Designing a minibinder for thioredoxin

The binder covered a patch of thioredoxin from Bacillota made up of the tryptophan-bearing active-site loop, a neighboring loop carrying a methionine, and the helices beside them. The effects reported here came from a structural model, so structures and outcomes alike are plausible but untested predictions.

Target sequence: MAITNVTDQNFAKETAEGLVLADFWAPWCGPCKMIAPVLEEIDGEMEDKVQIVKLDVDENQETAGKYGVMSIPTLLLFKDGNVVDQVIGFQPKEALVDLINKHA

Starting binder, 77 residues: NYEEGRRLVKTAATTVRNNVEWYRELGEVPSNEELRRLIKRMVRYFKREFKILGVSDELVREFDRMIREMKREFGLD

Backbone model:
């Protein structure tokens, strides 16, 4: 399944099952632009292991507040609806792949 | 609590600074007017988060000071 944009209204549903990597980003966030191509690569290579979702926190602040996400970019890894790991700030592809495989 | 609020404020101010540095040093160079608008959006975002998370007015004023000092450093005040 391709990378999915989610909102405050469907975030819980879209992260409820399986392994889901949630990218918390904003249009004003320069470093967030560096993560986008890395996520596309991971989606193409690991589609059978992880679903990637993206939440624009500038337009969807309830979910960011709920998970206490204050640093952007932040990626939260969900397994069956529970946060099991996180990455704060930019990280290279290998770090994200390792994090996904650790919980697969 | 007060210790958690201080951590949140410091994290937010660091995030704003890192984004300004990114635009000035590594990416496309927006005009100072555009950077001021981006900072305003970031500050607005974090102040809404502070309200949601119950950060004290004292700490929000500290955040404002940190942003003003950062803006002076980059010539954006």
């Amino acid at each position: 399944m391709a990378i999915t944009n989610v909102t405050d209204q469907n975030f819980a549903k879209e992260t409820a099952e399986g392994l889901v990597l949630a990218d918390f980003w904003a249009p004003w966030c320069g470093p967030c632009k560096m993560i986008a191509p890395v996520l596309e690569e991971i989606d193409g290579e690991m589609e059978d292991k992880v679903q990637i979702v993206k939440l624009d926190v500038d337009e969807n602040q309830e979910t960011a507040g709920k998970y206490g996400v204050m640093s952007i970019p932040t990626l939260l890894l969900f397994k069956d609806g529970n946060v099991v790991d996180q990455v704060i700030g930019f990280q290279p592809k290998e770090a994200l792949v390792d994090l996904i495989n650790k919980h697969a | 609590n007060y210790e958690e609020g201080r951590r949140l404020v410091k994290t937010a101010a660091t995030t704003v600074r890192n984004n300004v540095e990114w635009y000035r040093e590594l990416g496309e160079v927006p005009s100072n007017e555009e950077l001021r608008r981006l900072i305003k959006r970031m500050v607005r975002y974090f102040k809404r988060e502070f309200k949601i998370l119950g950060v004290s007015d004292e700490l929000v004023r500290e955040f404002d000071r940190m942003i003003r000092e950062m803006k002076r450093e980059f010539g954006l005040d």

Two binder helices formed the interface. On the first, L8 and T11 lay against target M70, while N19, W22 and Y23 met the stretch around target G30. On the second, L38, R41, M42, Y45 and F46 surrounded target W28, and F46, E49 and F50 touched target M70. Each new design was made from, and compared with, the best so far, called the working design.

The first design changed F to W at position 46 and R to M at position 48. Grafting these onto the starting binder greatly loosened its predicted grip. Binder F46 had touched both target W28 and M70, and R48 had hydrogen-bonded to target Q61 and the backbone of D58. The mutant could not be placed reliably. The larger ring may have crowded the interface, but its effect could not be separated from the loss of the arginine.

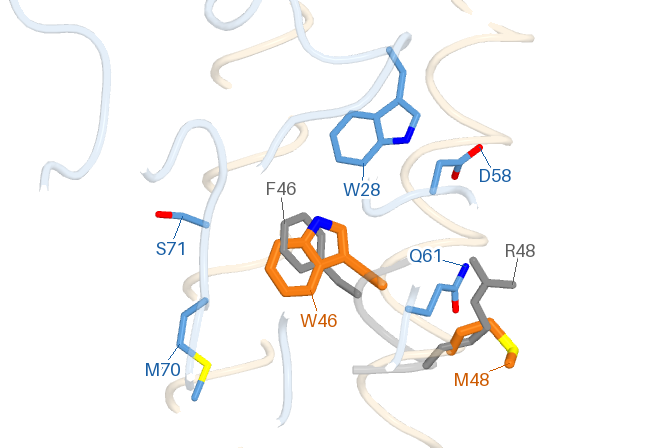
F to W at position 46 and R to M at position 48 near target W28, D58, Q61 and M70, with old side chains gray, new ones orange and target residues blue. Here and below, any dashes link polar atoms that lie close in one sampled model; the text goes by what most predictions agree on, which may be fewer bonds.

When M to F at position 42 and Y to E at position 45 were made, predicted recognition deteriorated sharply. Both original residues had rested on target W28, with binder Y45 also reaching target V57 and Q61. No dependable bound arrangement emerged. Glutamate would put a charge on a largely nonpolar surface, and phenylalanine adapts less readily than methionine, so either could have been responsible.

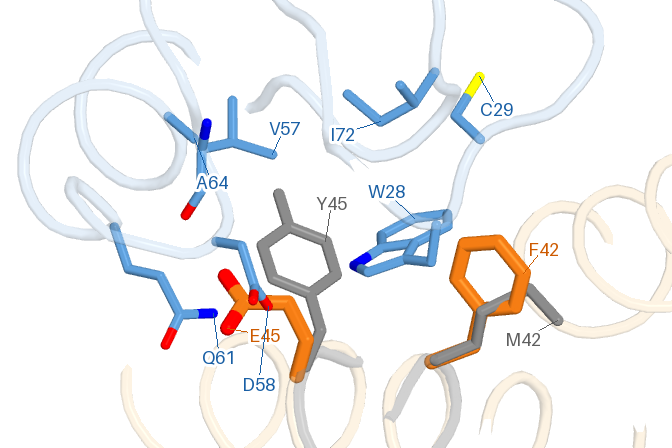
M to F at position 42 and Y to E at position 45, overlaid on the earlier pose, near target W28, V57 and Q61.

For E to M at position 49, the model indicated improved binding, and this became the working design. The glutamate had touched only target M70, whereas methionine also reached A64 and G65 in the adjacent target helix. A flexible nonpolar chain probably suited this surface better than a carboxylate, which is costly to remove from water. Binder T15 and Y45 gained hydrogen bonds to the backbone of target M70 and V69, respectively, while binder Y45 and R48 lost theirs to target Q61.

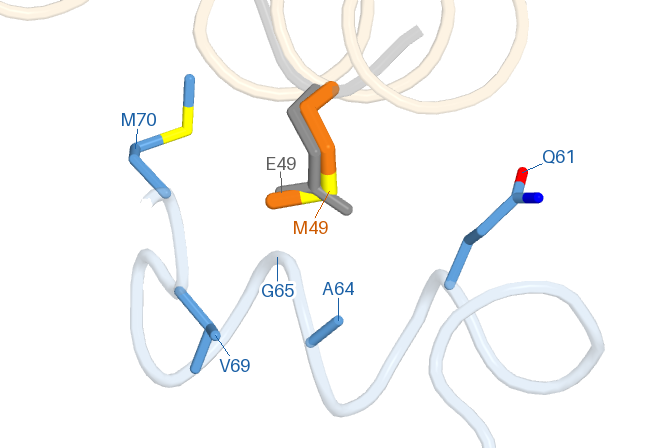
E to M at position 49 near target A64, G65 and M70.

With A to R at position 12, predicted affinity fell steeply. The alanine, on the first helix, had only grazed target M70, and the mutant had no convincing placement. The site probably lacked room for a long, charged side chain.

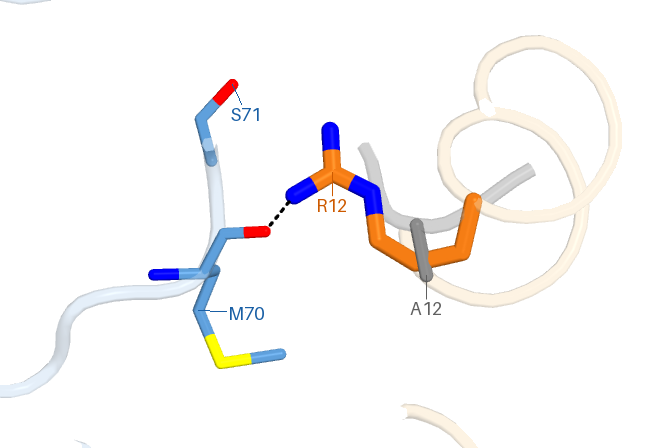
A to R at position 12 near target M70 and S71.

Taken on its own, Y to I at position 23 appeared to disfavor binding in the model. The tyrosine had covered target G30 and hydrogen-bonded to the backbone of target W28 and G30. Isoleucine, shorter and without a hydroxyl, merely brushed W28, suggesting that this loop called for both reach and a polar tip.

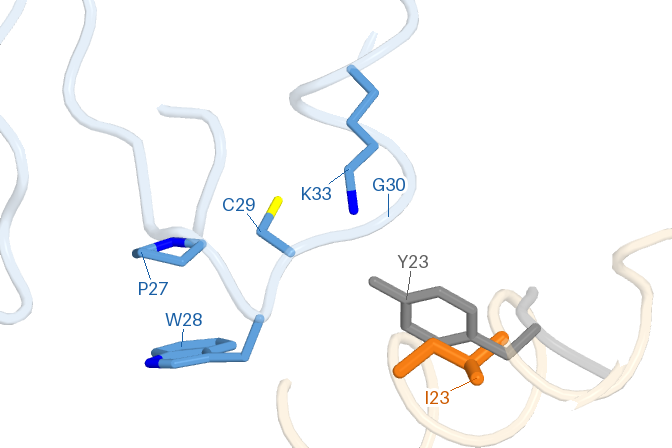
Y to I at position 23 near target W28, C29 and G30.

Grafting W to Y at position 22 and Y to F at position 23 onto the working design loosened its predicted grip. Binder Y22 still lay on target G30 and P31 but no longer reached M34. Binder F23 rested against target W28 and G30 without the backbone hydrogen bonds. Although binder R48 regained its bond to target Q61, keeping both positions aromatic was apparently not enough.

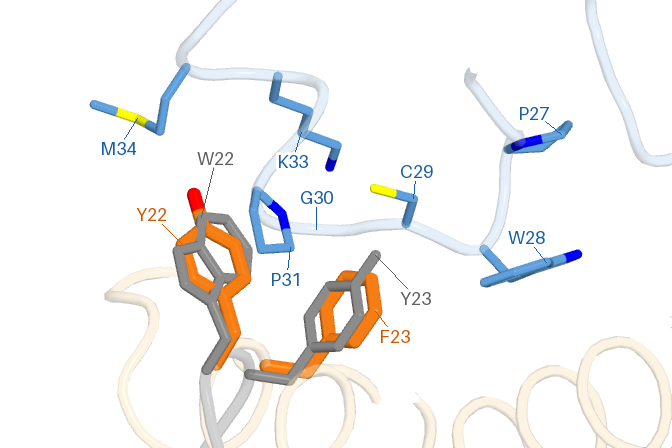
W to Y at position 22 and Y to F at position 23 near target W28, G30, P31 and M34.

Once M to Q at position 49 was made, computed recognition deteriorated. Glutamine kept contact with target M70 but traded the packing against target A64 and G65 for hydrogen bonds to the backbone of Q61 and G65. Binder T15 lost its bond to target M70, and binder I52 its contact with target Q61. New hydrogen bonds must replace bonds to water, and these probably did not repay the lost packing.

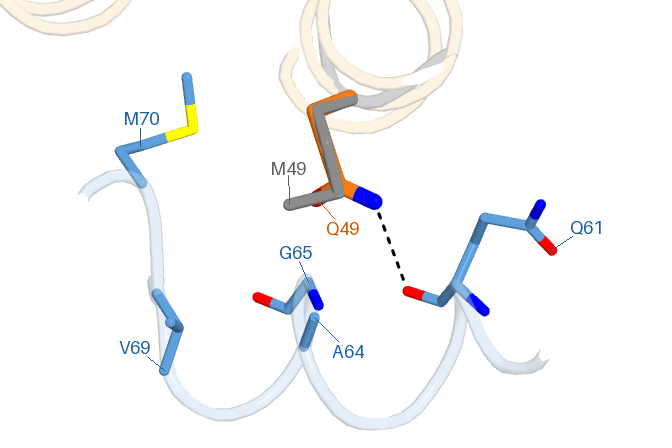
M to Q at position 49 near target Q61, A64, G65 and M70.

For W to T at position 22 with R to T at position 48, the model indicated impaired binding. Binder T48 touched target Q61 as the arginine had, while T22 kept target G30 and P31 but lost M34. Binder N19, Y23 and M49 gained contacts, and I52 lost its hold on target Q61. Both replacements for W22 had now given up M34, hinting that the large ring mattered, though neither was tested alone.

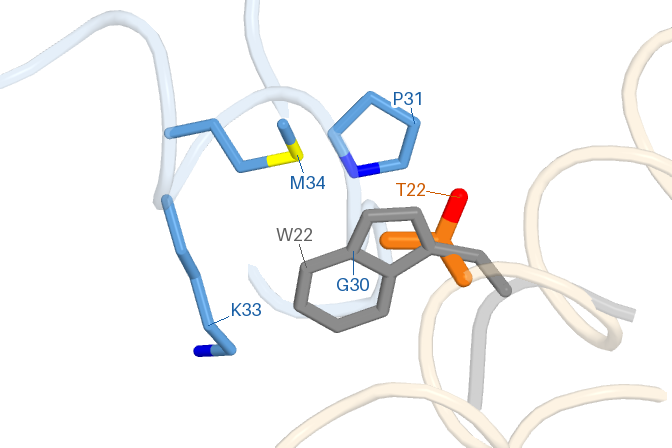
W to T at position 22 near target G30, P31 and M34.

With Y to F at position 23 and R to E at position 41, predicted affinity went down. Binder F23 stayed on target G30 but again lacked the backbone hydrogen bonds. Binder E41 still touched target W28, but the salt bridge to target D58 gave way to two neighboring negative charges. Either change was a plausible cause.

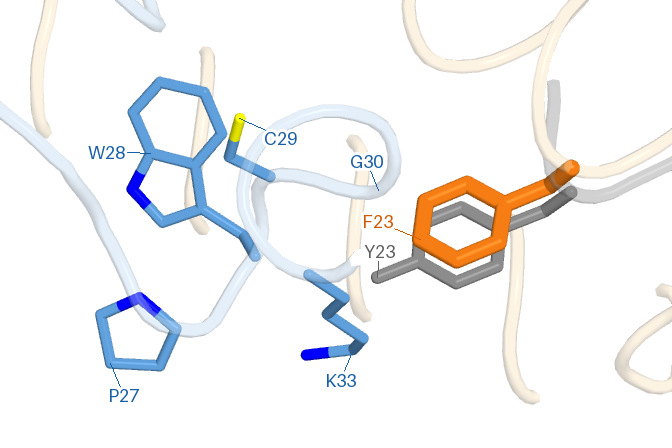
Y to F at position 23 near target W28, G30 and K33.

Taken together, P to S at position 30 and R to E at position 41 appeared roughly neutral for predicted binding, and neither was kept. Binder position 30 lay in a loop with no lasting target contact before or after, and E41 again sat against target W28 and near D58. Unless the serine compensated, the salt bridge was dispensable, which pointed to the missing tyrosine hydroxyl as the preceding design's weakness.

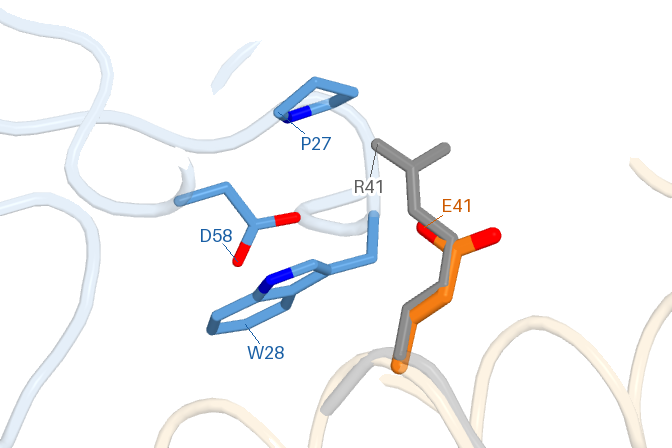
R to E at position 41 near target W28 and D58.

Introducing N to V at position 19 and R to Y at position 44 weakened the working design's predicted hold. Valine touched target W28 and C29 but could not reproduce the asparagine's hydrogen bond to the G30 backbone. Binder Y23 also lost its bond to target W28, although R48 regained one to target Q61. Neither residue at binder position 44 engaged the target steadily, so the lost backbone bonds were the likelier cause.

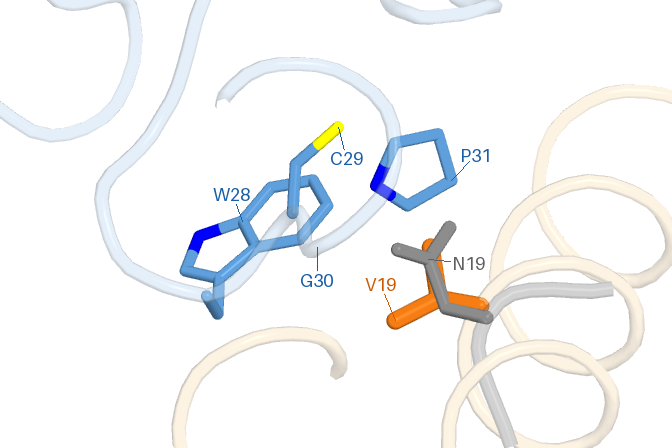
N to V at position 19 near target W28, C29 and G30.

When L to R at position 8 and R to S at position 48 were made, predicted recognition improved, and both entered the working design. Binder R8 lay against target M70 as leucine had, presumably through its hydrocarbon stem. Binder S48 hydrogen-bonded to target Q61, which the arginine had only leaned on. That bond may have helped, but the gain could not be assigned to either mutation.

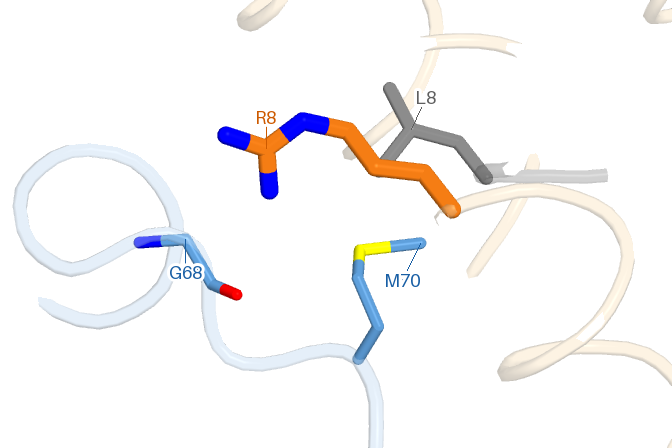
L to R at position 8 near target G68 and M70.

For S to Q at position 48, the model indicated essentially unaltered binding, and serine stayed. Glutamine replaced the hydrogen bond to target Q61 with simple packing, suggesting that this bond was not essential.

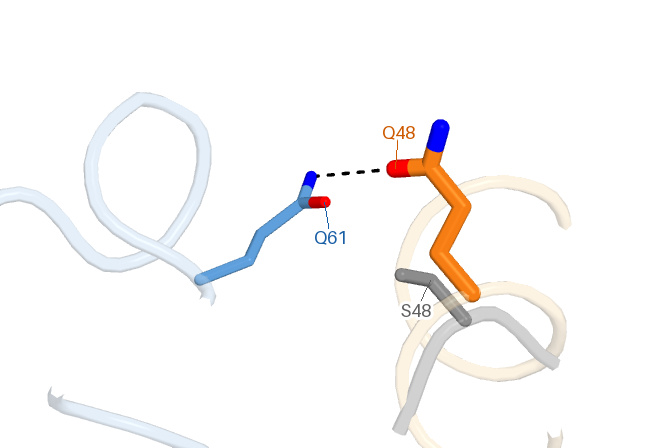
S to Q at position 48 near target Q61.

With I to L at position 52, predicted affinity dropped. The isoleucine, on the second helix, had fitted against target Q61 and G65, whereas leucine only skimmed these and E62. Binder Y45 also lost contact with target A64. The two side chains are isomers, so the position of the branch probably decided the fit.

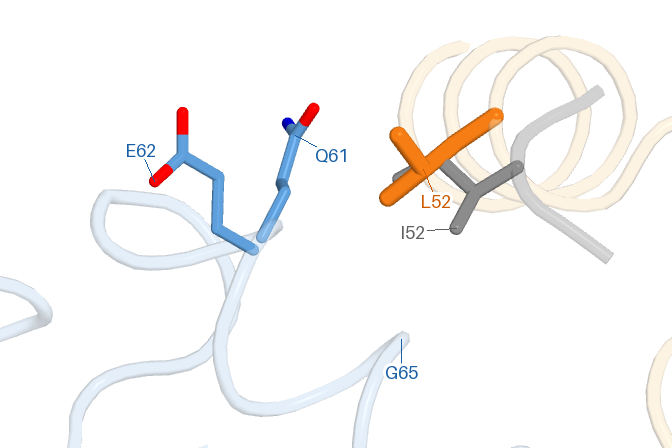
I to L at position 52 near target Q61, E62 and G65.

Taken as a pair, R to A at position 41 and K to H at position 47 appeared to favor binding in the model, and both were carried forward. Alanine kept contact with target W28 without the salt bridge to D58, while binder position 47 had no persistent contact in either form. Elsewhere, binder T15 gained packing against target W28 and Y23 a hydrogen bond to target K33, while Y45 left target Q61. The smaller residue may have let the first helix settle more closely, though neither mutation was isolated.

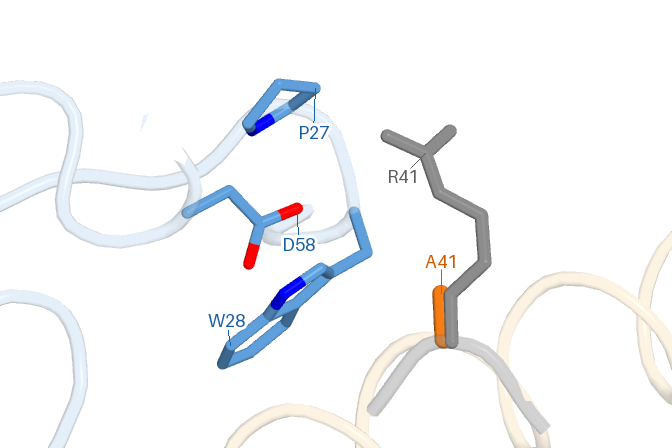
R to A at position 41 near target P27, W28 and D58.

Grafting L to F at position 38 and F to V at position 46 onto the working design greatly loosened its predicted grip. Binder F38 extended beyond target W28 to C29 and P31, but V46 lost target W28 and scarcely reached M70. The binder shifted, finding new contacts with target P31, M34 and I72, while its R8 and T11 left target M70 and its T15 left target W28. The new contacts apparently could not make up for the weakened packing around M70.

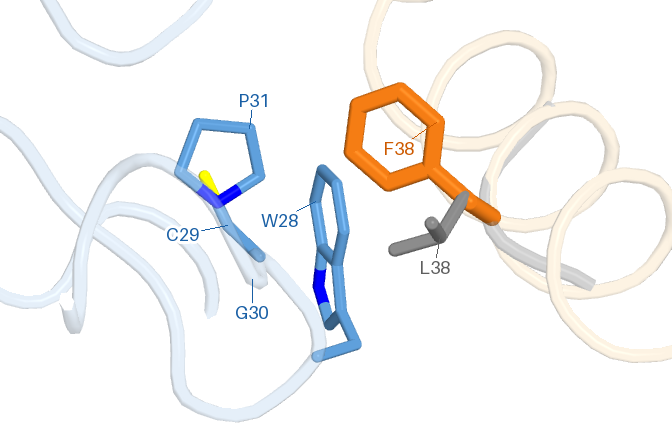
L to F at position 38, with the old binder overlaid on the new pose, near target W28, C29 and P31.

The best design overall combined L to R at position 8, R to A at position 41, K to H at position 47, R to S at position 48 and E to M at position 49. It was predicted to bind far better than the start, with a confidently modelled interface.

Final binder: NYEEGRRRVKTAATTVRNNVEWYRELGEVPSNEELRRLIKAMVRYFHSMFKILGVSDELVREFDRMIREMKREFGLD

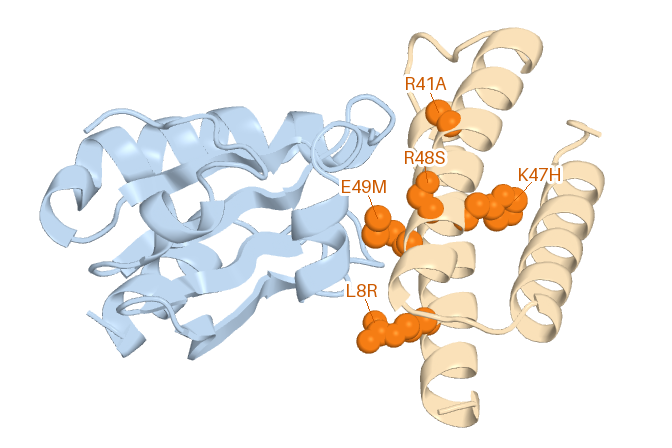
The final complex, with the target pale blue, the binder pale orange and side chains that differ from the start as orange spheres.

The predictions favored a binder that enclosed target W28 and M70 in nonpolar packing, with L38, M42 and Y45 at the tryptophan, F50 at the methionine and F46 spanning both. Against the target helix bearing Q61 and G65, they preferred flexible, nonpolar methionine at binder position 49 and beta-branched isoleucine at 52. Around target G30, they favored backbone hydrogen bonds from binder N19 and Y23 and the broad ring of W22. Binder positions 41 and 48 were more permissive, accepting small residues with no need for a salt bridge, and position 8 accepted arginine. The predictions argued against a long, charged residue at 12, a polar one at 49 and loss of the hydroxyl at 23, and, on the evidence of paired mutations only, against resizing the residue at 46 or placing a charge at 45.